# Refining a minibinder against a Bacillales NUDIX protein

The target, a NUDIX domain-containing protein from Bacillales: MSHVRIRCTALIIDNDSILLVEYDERGVHYNLPGGGLEPGETVVEGVKREVLEETGAEIEVGPLALVYEMAPHKQSGDYNDNPEHGLHLIFECKLTSSSLPQLPPHPDPHQTTIKWIPINELDRVILIPNINEQIIDYVQNRRNIEVIEDHQLERLKLS

The starting minibinder, 85 residues long: NEEEKKRLLKEAQDYLESMIAIIEDLIELGKKLEKDPNDEEVQKKFAADMRQLGKNFRKYVVRMVMFANGGKPKTQFLLAYLNSL

Backbone model:
């Protein structure tokens, strides 16, 4: 129960729109593409894998844009009954593939399509988590955090 | 309530039917790997199917646990959040 799940999530931006996965389960809503970090991969590798599996898109992973946390012990109502403590690392990404993003052959049965949603229309859809204001602020200000990976650093020589 | 219980069972059935389709695909991919174990494209598809199977199973279990707990309604946002994990 004390486990915190790390989620590798992509904010894929093109022409002032973001790529979202559409669901119709008890109403139409949207999620950023992404998923849980797997053993044996970096967070950068995880976000690439999840985007490819969920949308068929290939991406270049850029800086860390946002961090979202859902901590059940800080919630009320049916949220605080939730056993899942999640920490989402949300990377700004650029699309590198030329084909149209689309659902995989065997998607979640309640995923309906992949959509580009204009950022200025994010307040007109149900985005989960509800971070449309933070996304808008991020795009306007681009106050991001560099991702540092140890395997890309110059090796130190120790005596 | 009975309306929520019916909704949960329908949702669970959707995930179970999707799992069956994925298992059928895994069987075909497994036959291809038997013939060519080093086919990297098929290996990647097999791994992706295994991950989706696990995701669907988790979502199925969530619905069945909620059904066993009397079918009490959950918010759309919590369910969608749990689906994204």
């Amino acid at each position: 129960m004390s486990h915190v799940r790390i989620r590798c999530t992509a904010l894929i931006i093109d022409n002032d729109s973001i790529l979202l996965v559409e669901y119709d389960e008890r109403g139409v809503h949207y999620n950023l593409p992404g998923g849980g970090l797997e053993p044996g991969e970096t967070v950068v590798e995880g976000v690439k894998r999840e985007v490819l599996e969920e949308t068929g898109a290939e991406i270049e992973v850029g800086p860390l844009a946002l961090v979202y946390e859902m901590a059940p012990h800080k919630q009320s109502g049916d949220y605080n009954d939730n056993p899942e403590h999640g920490l989402h690392l949300i990377f700004e990404c650029k699309l590198t593939s030329s084909s149209l993003p689309q659902l995989p052959p065997h998607p979640d049965p309640h995923q309906t399509t992949i959509k580009w949603i204009p950022i200025n229309e994010l307040d007109r859809v149900i985005l989960i988590p509800n971070i449309n204001e933070q996304i808008i602020d991020y795009v306007q200000n681009r106050r991001n955090i560099e991702v540092i990976e140890d395997h890309q650093l110059e090796r130190l020589k120790l005596s | 309530n009975e309306e929520e219980k019916k909704r949960l069972l329908k949702e669970a059935q959707d995930y179970l039917e999707s799992m069956i389709a994925i298992i059928e695909d895994l069987i075909e991919l497994g036959k291809k790997l038997e013939k060519d174990p080093n086919d990297e494209e098929v290996q990647k598809k097999f791994a992706a199917d295994m991950r989706q199977l696990g995701k669907n199973f988790r979502k199925y279990v969530v619905r069945m646990v909620m059904f066993a707990n009397g079918g009490k309604p959950k918010t759309q946002f919590l369910l969608a959040y749990l689906n994204s994990l």

The effects described here come from a structural model and, though plausible, have not been tested by experiment.

The site combined charged surfaces with a more hydrophobic patch. In the starting design, binder helix 1 ran along target R26 and the loop from H106 to H110. Helix 2 presented basic side chains to target E25, E50, E53, E54 and D108, while helix 3 lay against target Y68, M70, Y79 and I128. Each variant was made from, and compared with, the best design so far, called the parent sequence.

## Variant 1

The changes were D to N at position 49 and V to K at 65 in helix 2, with T to D at 75 and N to H at 83 in helix 3. The variant was predicted to bind better and became the parent sequence.

The binder shifted on the target. Its H83 lightly touched target Y23, E25, H29 and N31, where N83 had hydrogen-bonded to E25. Position 75 lost its hold on target D78, N49 still only grazed target H106, and K65 made no steady contact. Elsewhere, binder D25 gained a hydrogen bond to target H106. The benefit may have come from the new pose as a whole.

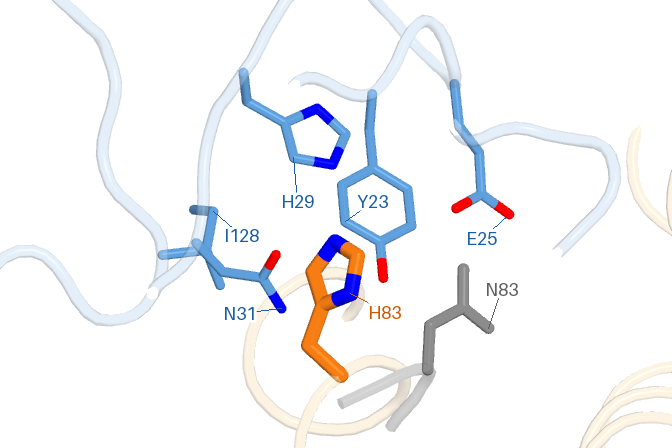
N to H at position 83 near target Y23, E25, H29 and N31, with the old side chain gray, the new one orange and target residues blue. Dashes in these pictures mark polar contacts in a single prediction; the text follows the consensus of the predictions, so the two can differ.

## Variant 2

K to R at position 74, in the loop before helix 3, was paired with F to Y at 77, within that helix. Predicted binding stayed about the same, and neither change was kept.

Neither old side chain had a steady partner. R74 reached the backbone of target R26, and Y77 rested against target Q75. Bringing two arginines together may have offset the value of the new hydrogen bond.

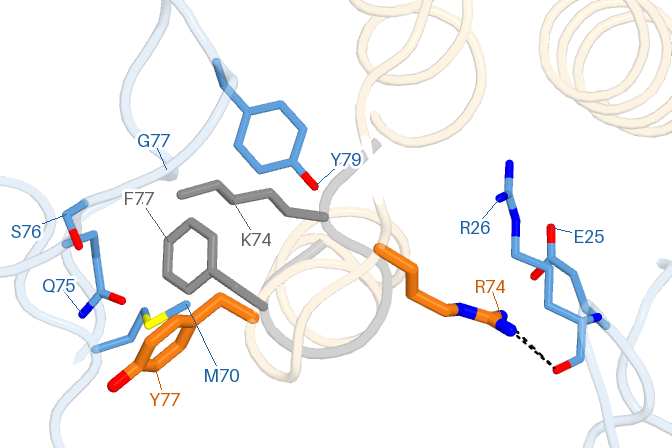
K to R at position 74 and F to Y at 77, with target R26, Q75 and Y79.

## Variant 3

N to K at position 69, in helix 2, accompanied F to Y at 77. The variant matched the parent sequence in silico and did not replace it.

Position 69 stayed clear of the target. Y77 settled against target M70, Q75 and Y79, but binder R51 stopped packing against target E53. New contacts did not add up to a predicted gain.

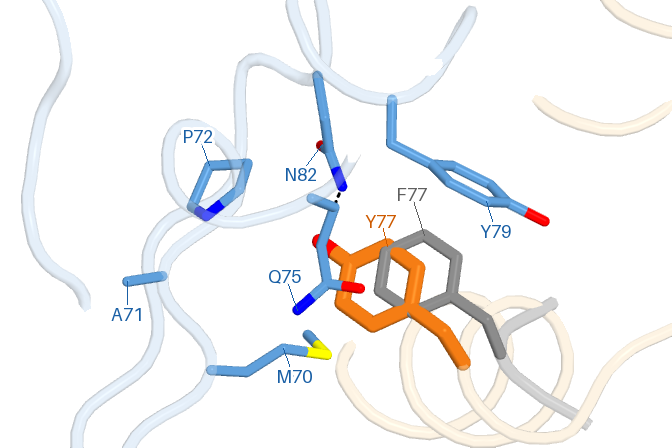
F to Y at position 77, with target M70, Q75 and Y79.

## Variant 4

This variant had E to P at position 11 and I to V at 22 in helix 1, plus L to M at 85, the C-terminus. The modelled interaction got weaker.

P11 could not keep the salt bridge from E11 to target R26, and binder E4 and R7 lost that residue too. Proline lacks a backbone NH and may have disturbed the helix. V22 still met target H106, while M85 gained target N31 but lost a backbone hydrogen bond to target R5.

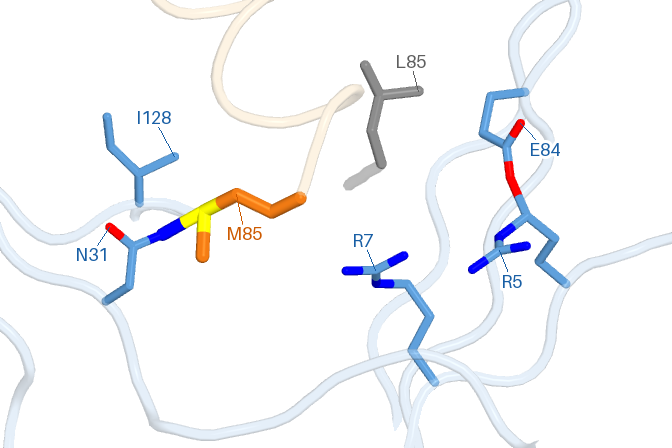
L to M at position 85, with target R5, R7 and N31.

## Variant 5

K to V at position 65 restored the original residue, alongside H to Q at 83. The result was a predicted loss.

The pose shifted, and Q83 left the area around target H29 and N31 to hydrogen-bond with target N82 and lean on target P83. Position 65 had no steady contact either way, so a ring at 83 may have helped seat helix 3.

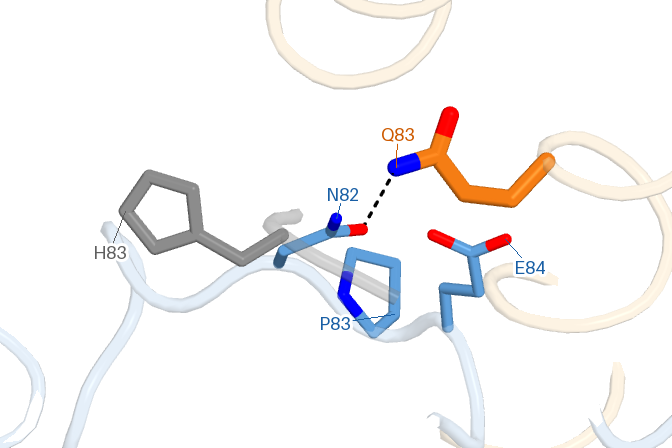
H to Q at position 83, with the old binder overlaid on the new pose near target N82, P83 and E84.

## Variant 6

The changes were S to K at position 18 (helix 1), A to D at 48 (helix 2), K to R at 72 (loop) and F to Y at 77. The variant underperformed badly in silico.

The model could not place this binder reliably, so its contacts were unknown. In the parent sequence, the small S18 sat against target P109 and A48 lay near target E53. Crowding at the first and charge repulsion at the second were possible causes.

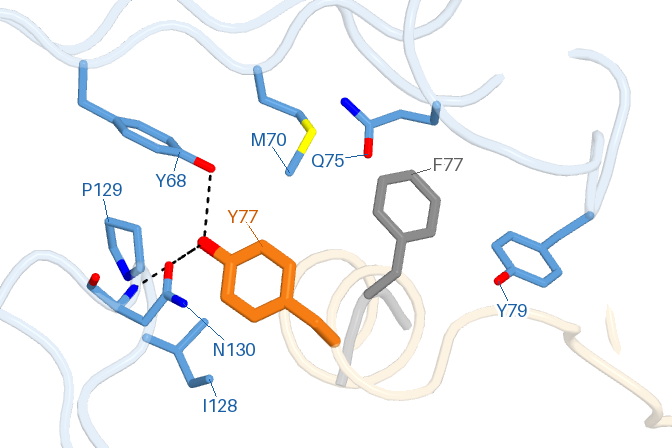
F to Y at position 77, with target M70, Q75, Y79 and I128.

## Variant 7

P to M at position 73, in the loop, joined F to Y at 77. The pair was expected to enhance affinity, and both were carried forward.

P73 had lacked a steady partner, whereas M73 packed against target Y79, a natural match of flexible thioether and aromatic ring. Y77 met target Q75, and helix 3 gained contacts with target E25, R26 and N31. Since Y77 had brought no predicted gain in earlier combinations, M73 was the likelier contributor, though it was not tested alone.

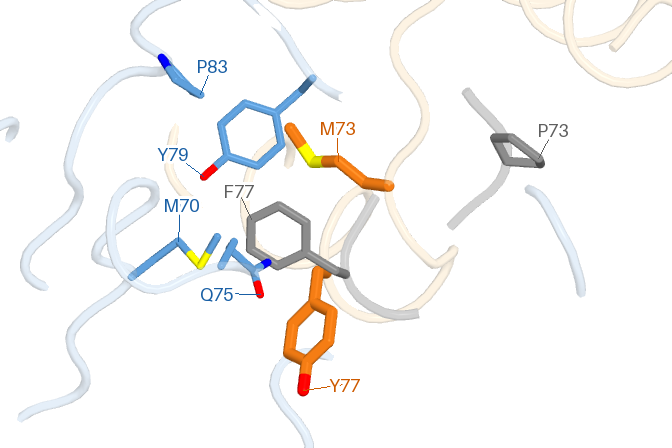
P to M at position 73 and F to Y at 77, with target M70, Q75 and Y79.

## Variant 8

N to S at position 56 and N to M at 69, both in helix 2, came with M to V at 73 and Y to S at 81, in helix 3. This variant was predicted to bind worse.

Y81 had packed against target M70, P83 and E84 and hydrogen-bonded to the E84 backbone; the much smaller serine barely reached the surface. M69 gave up the contacts N69 had by now formed with target N80 and D81. V73 kept target Y79, and S56 lost only a faint touch. The losses at 69 and 81 seemed the likeliest causes.

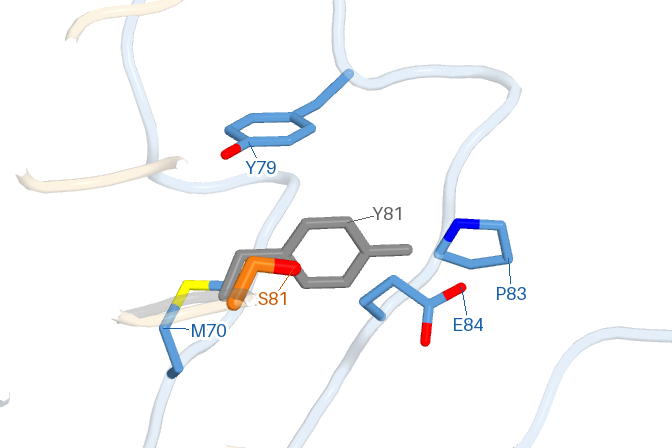
Y to S at position 81, with target M70, Y79, P83 and E84.

## Variant 9

The changes were R to Y at position 63, in helix 2, Y back to F at 77, and H to Y at 83. The variant outperformed the parent sequence in silico and took its place.

Y83 packed against target N31, H88 and P129 and hydrogen-bonded to the backbone of target L32, replacing the hydrogen bonds of H83 to target R7 and H29. A longer ring with a polar tip appeared to suit this pocket. F77 lay against target M70 and Y79 as well as Q75, and Y63 held target E25 by a hydrogen bond instead of a salt bridge. Their separate contributions were unresolved.

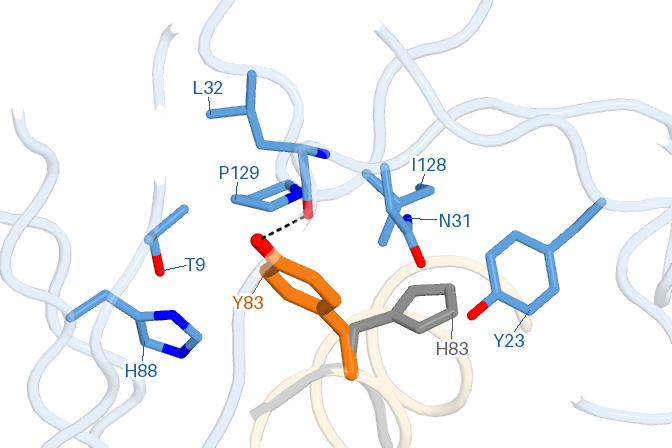
H to Y at position 83, with target N31, L32, H88 and P129.

## Variant 10

K to Y at position 55, in helix 2, was combined with L to M at 78, in helix 3. A large predicted loss followed.

K55 had formed salt bridges with target E50 and E54. Neutral Y55 turned to target D108 instead, probably a poor exchange at such an acidic spot. M78 moved from grazing target R26 to packing against target Y79, which binder M73 no longer met.

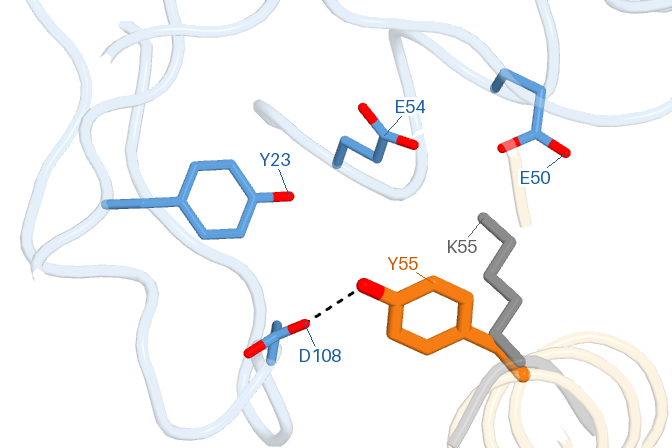
K to Y at position 55, with target E50, E54 and D108.

## Variant 11

This variant carried A to N at position 21 (helix 1), K to H at 59 (helix 2) and F to V at 77. The modelled interaction got much weaker.

H59, shorter than lysine and mostly uncharged, lost the salt bridge to target D108. V77 kept target Q75 but no longer covered target M70 and Y79. N21, like alanine, only brushed target H106, while other helix 1 contacts with target D108 to H110 fell away. Both lost charge and lost bulk could have mattered.

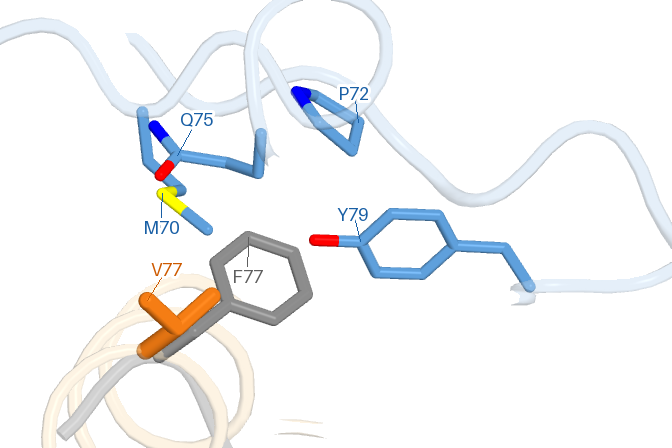
F to V at position 77, with target M70, Q75 and Y79.

## Variant 12

D to H at position 25, in helix 1, came with F to L at 77. Expected affinity was essentially unchanged, so the parent sequence stayed.

L77 preserved the packing against target M70, Q75 and Y79, suggesting that this position needed reach more than an aromatic ring. H25 remained against target H106 without the earlier hydrogen bond.

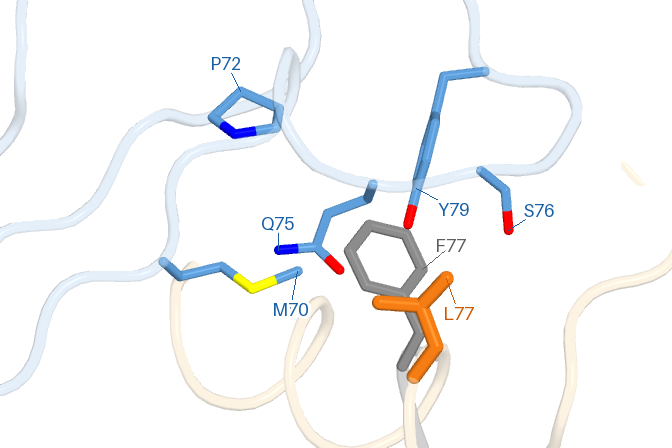
F to L at position 77, with target M70, Q75 and Y79.

## Variant 13

The changes were R to M at position 7 (helix 1), K to M at 74, and Q to M at 76 and A to L at 80 (helix 3). Together they were expected to reduce affinity.

M76 traded a hydrogen bond to target N130 for packing against target I128, and L80 pressed on target I128 and P129. Binder Y81 and S84 lost target M70, and S84 also lost target H88, perhaps because the added bulk displaced the helix. M7 and M74 loosened contact with target R26 and Y79, respectively.

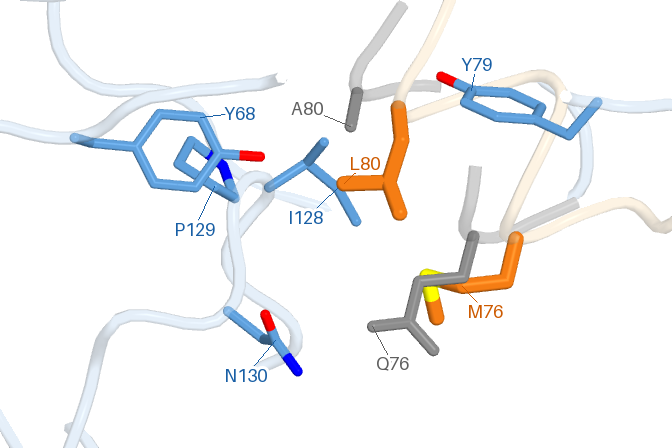
A to L at position 80 and Q to M at 76, with target I128, P129 and N130.

## Variant 14

E to Q at position 11 and K to Q at 59 were joined by S to N at 84, in helix 3. The variant was predicted to bind far worse.

The neutral glutamines gave up salt bridges to target R26 and D108, respectively. N84 lost the packing against target M70 and the hydrogen bond to target H88 that serine had made. The pose shifted, plausibly because every helix had lost an attachment.

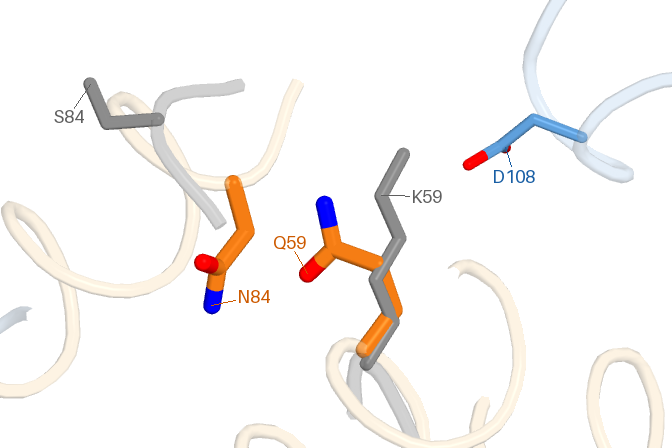
S to N at position 84 and K to Q at 59, with the old binder overlaid on the new pose and target D108 shown.

## Variant 15

This variant combined E to D at position 11, R to A at 51 (helix 2), M to L at 73 and L to I at 79 (helix 3). It underperformed in silico.

D11 kept the bridge to target R26, but A51 lost the bridge to target E53 and the packing against target E38 and R49. L73 moved from target Y79 to D78, and I79 lost target E25. Removing the arginine was a plausible cause, although helix 3 also lost contacts with target M70, Q75 and N130.

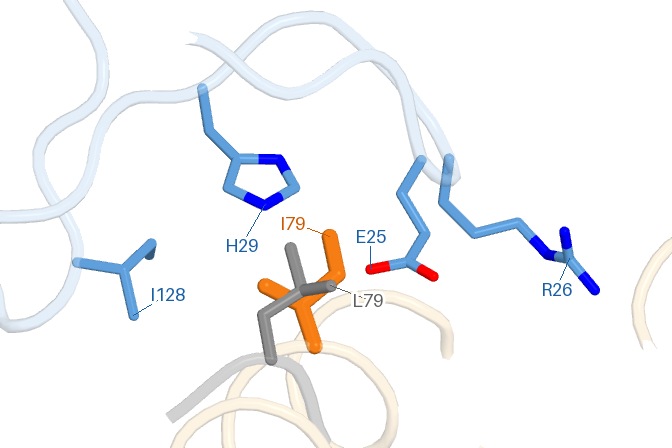
L to I at position 79, with target E25, R26, H29 and I128.

## Variant 16

Y to L at position 15 and A to L at 21, in helix 1, came with N to T at 49. Predicted binding held about level, and the changes were not adopted.

L15 still packed against target P109 and H110 but could not make the tyrosine's hydrogen bonds to target E25, D108 and H110. T49 had no steady partner. New packing of L21 against target H106, and a salt bridge from binder K59 to target E25, may have compensated.

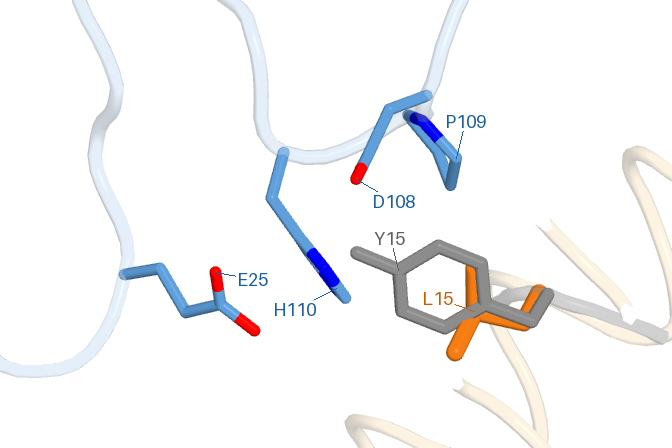
Y to L at position 15, with target E25, D108, P109 and H110.

## Variant 17

K to Y at position 74 was paired with S to K at 84. The pair was expected to reduce affinity sharply.

K84 left target M70 and H88, reaching target E54 and the G34 backbone while approaching the positively charged target R7. Y74 found no steady partner. The binder shifted, and its M73 and D75 lost their packing, so the new salt bridge apparently came at the cost of the overall fit.

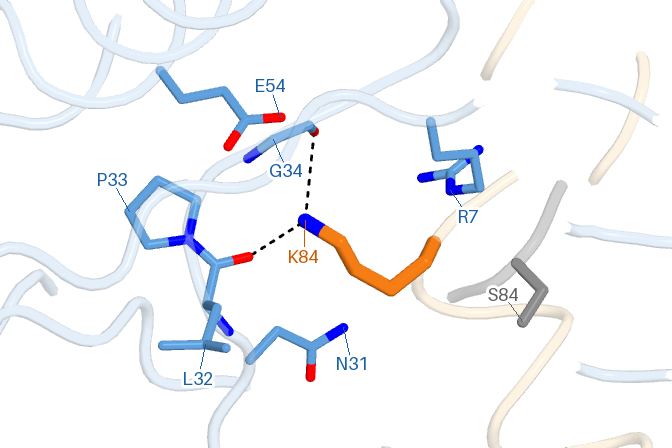
S to K at position 84, with the old binder overlaid on the new pose near target R7, G34 and E54.

## Variant 18

The changes were E to R at position 4 (helix 1), K to V at 72, Y to L at 83 and L to M at 85. The modelled interaction weakened.

Reversing the charge at 4 removed a salt bridge to target R26. L83 kept target N31 and H88 and gained target R7, but lost target P129 and the hydrogen bond to target L32. M85 lost target E84 and switched its backbone bond from target R7 to R5, while position 72 stayed peripheral. Positions 4 and 83 offered the readiest explanations.

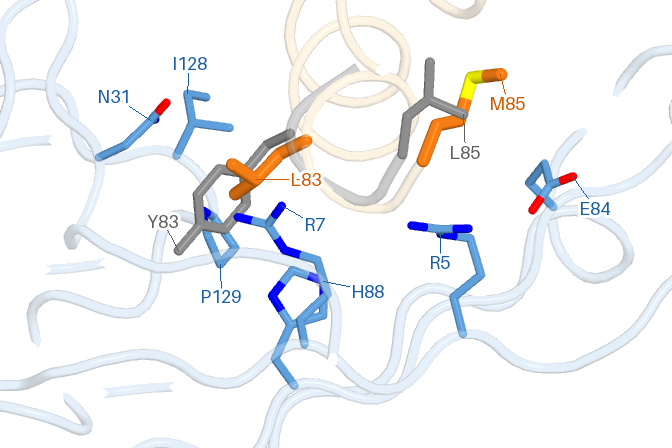
Y to L at position 83 and L to M at 85, with target R5, R7, N31, H88 and P129.

## What the predictions favor

Variant 9 was the best design, predicted to bind far better than the start and modelled with a confident interface. It carried N49, Y63, K65, M73, D75 and Y83.

Its sequence: NEEEKKRLLKEAQDYLESMIAIIEDLIELGKKLEKDPNDEEVQKKFAANMRQLGKNFRKYVVYMKMFANGGKMKDQFLLAYLYSL

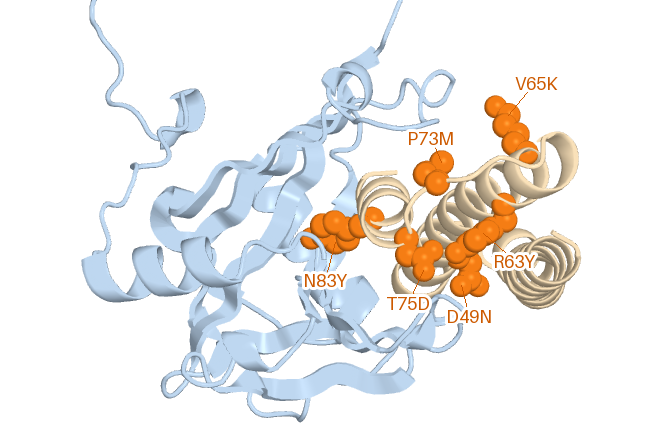
The final complex, with the target pale blue, the binder pale orange and side chains that differ from the start as orange spheres.

Because changes came in groups, these preferences are inferences. The predictions favor complementary charges: acidic binder residues at 4, 11 and 75 around target R26, and long basic ones at 51, 55 and 59 facing target E53, E50 and E54, and D108, respectively. Helix 1 also covers the target loop from H106 to H110, where leucine could stand in for binder Y15 when accompanied by other changes.

In and around helix 3, they favor methionine at 73 against target Y79, a sizeable hydrophobic residue such as F or L at 77, leucine at 79, and tyrosine at 81 against target M70. Tyrosine at 83 offers both packing and a hydrogen bond to the target L32 backbone. Binder Q76 supplies a polar link to target N130, and small residues appear to suit 80 and 84.

The predictions argue against removing the paired charges, putting proline within helix 1, shrinking 77 to valine or 81 to serine, and enlarging 80 or 84. Throughout, a new contact was no guarantee of a predicted gain, especially when existing ones were lost with it.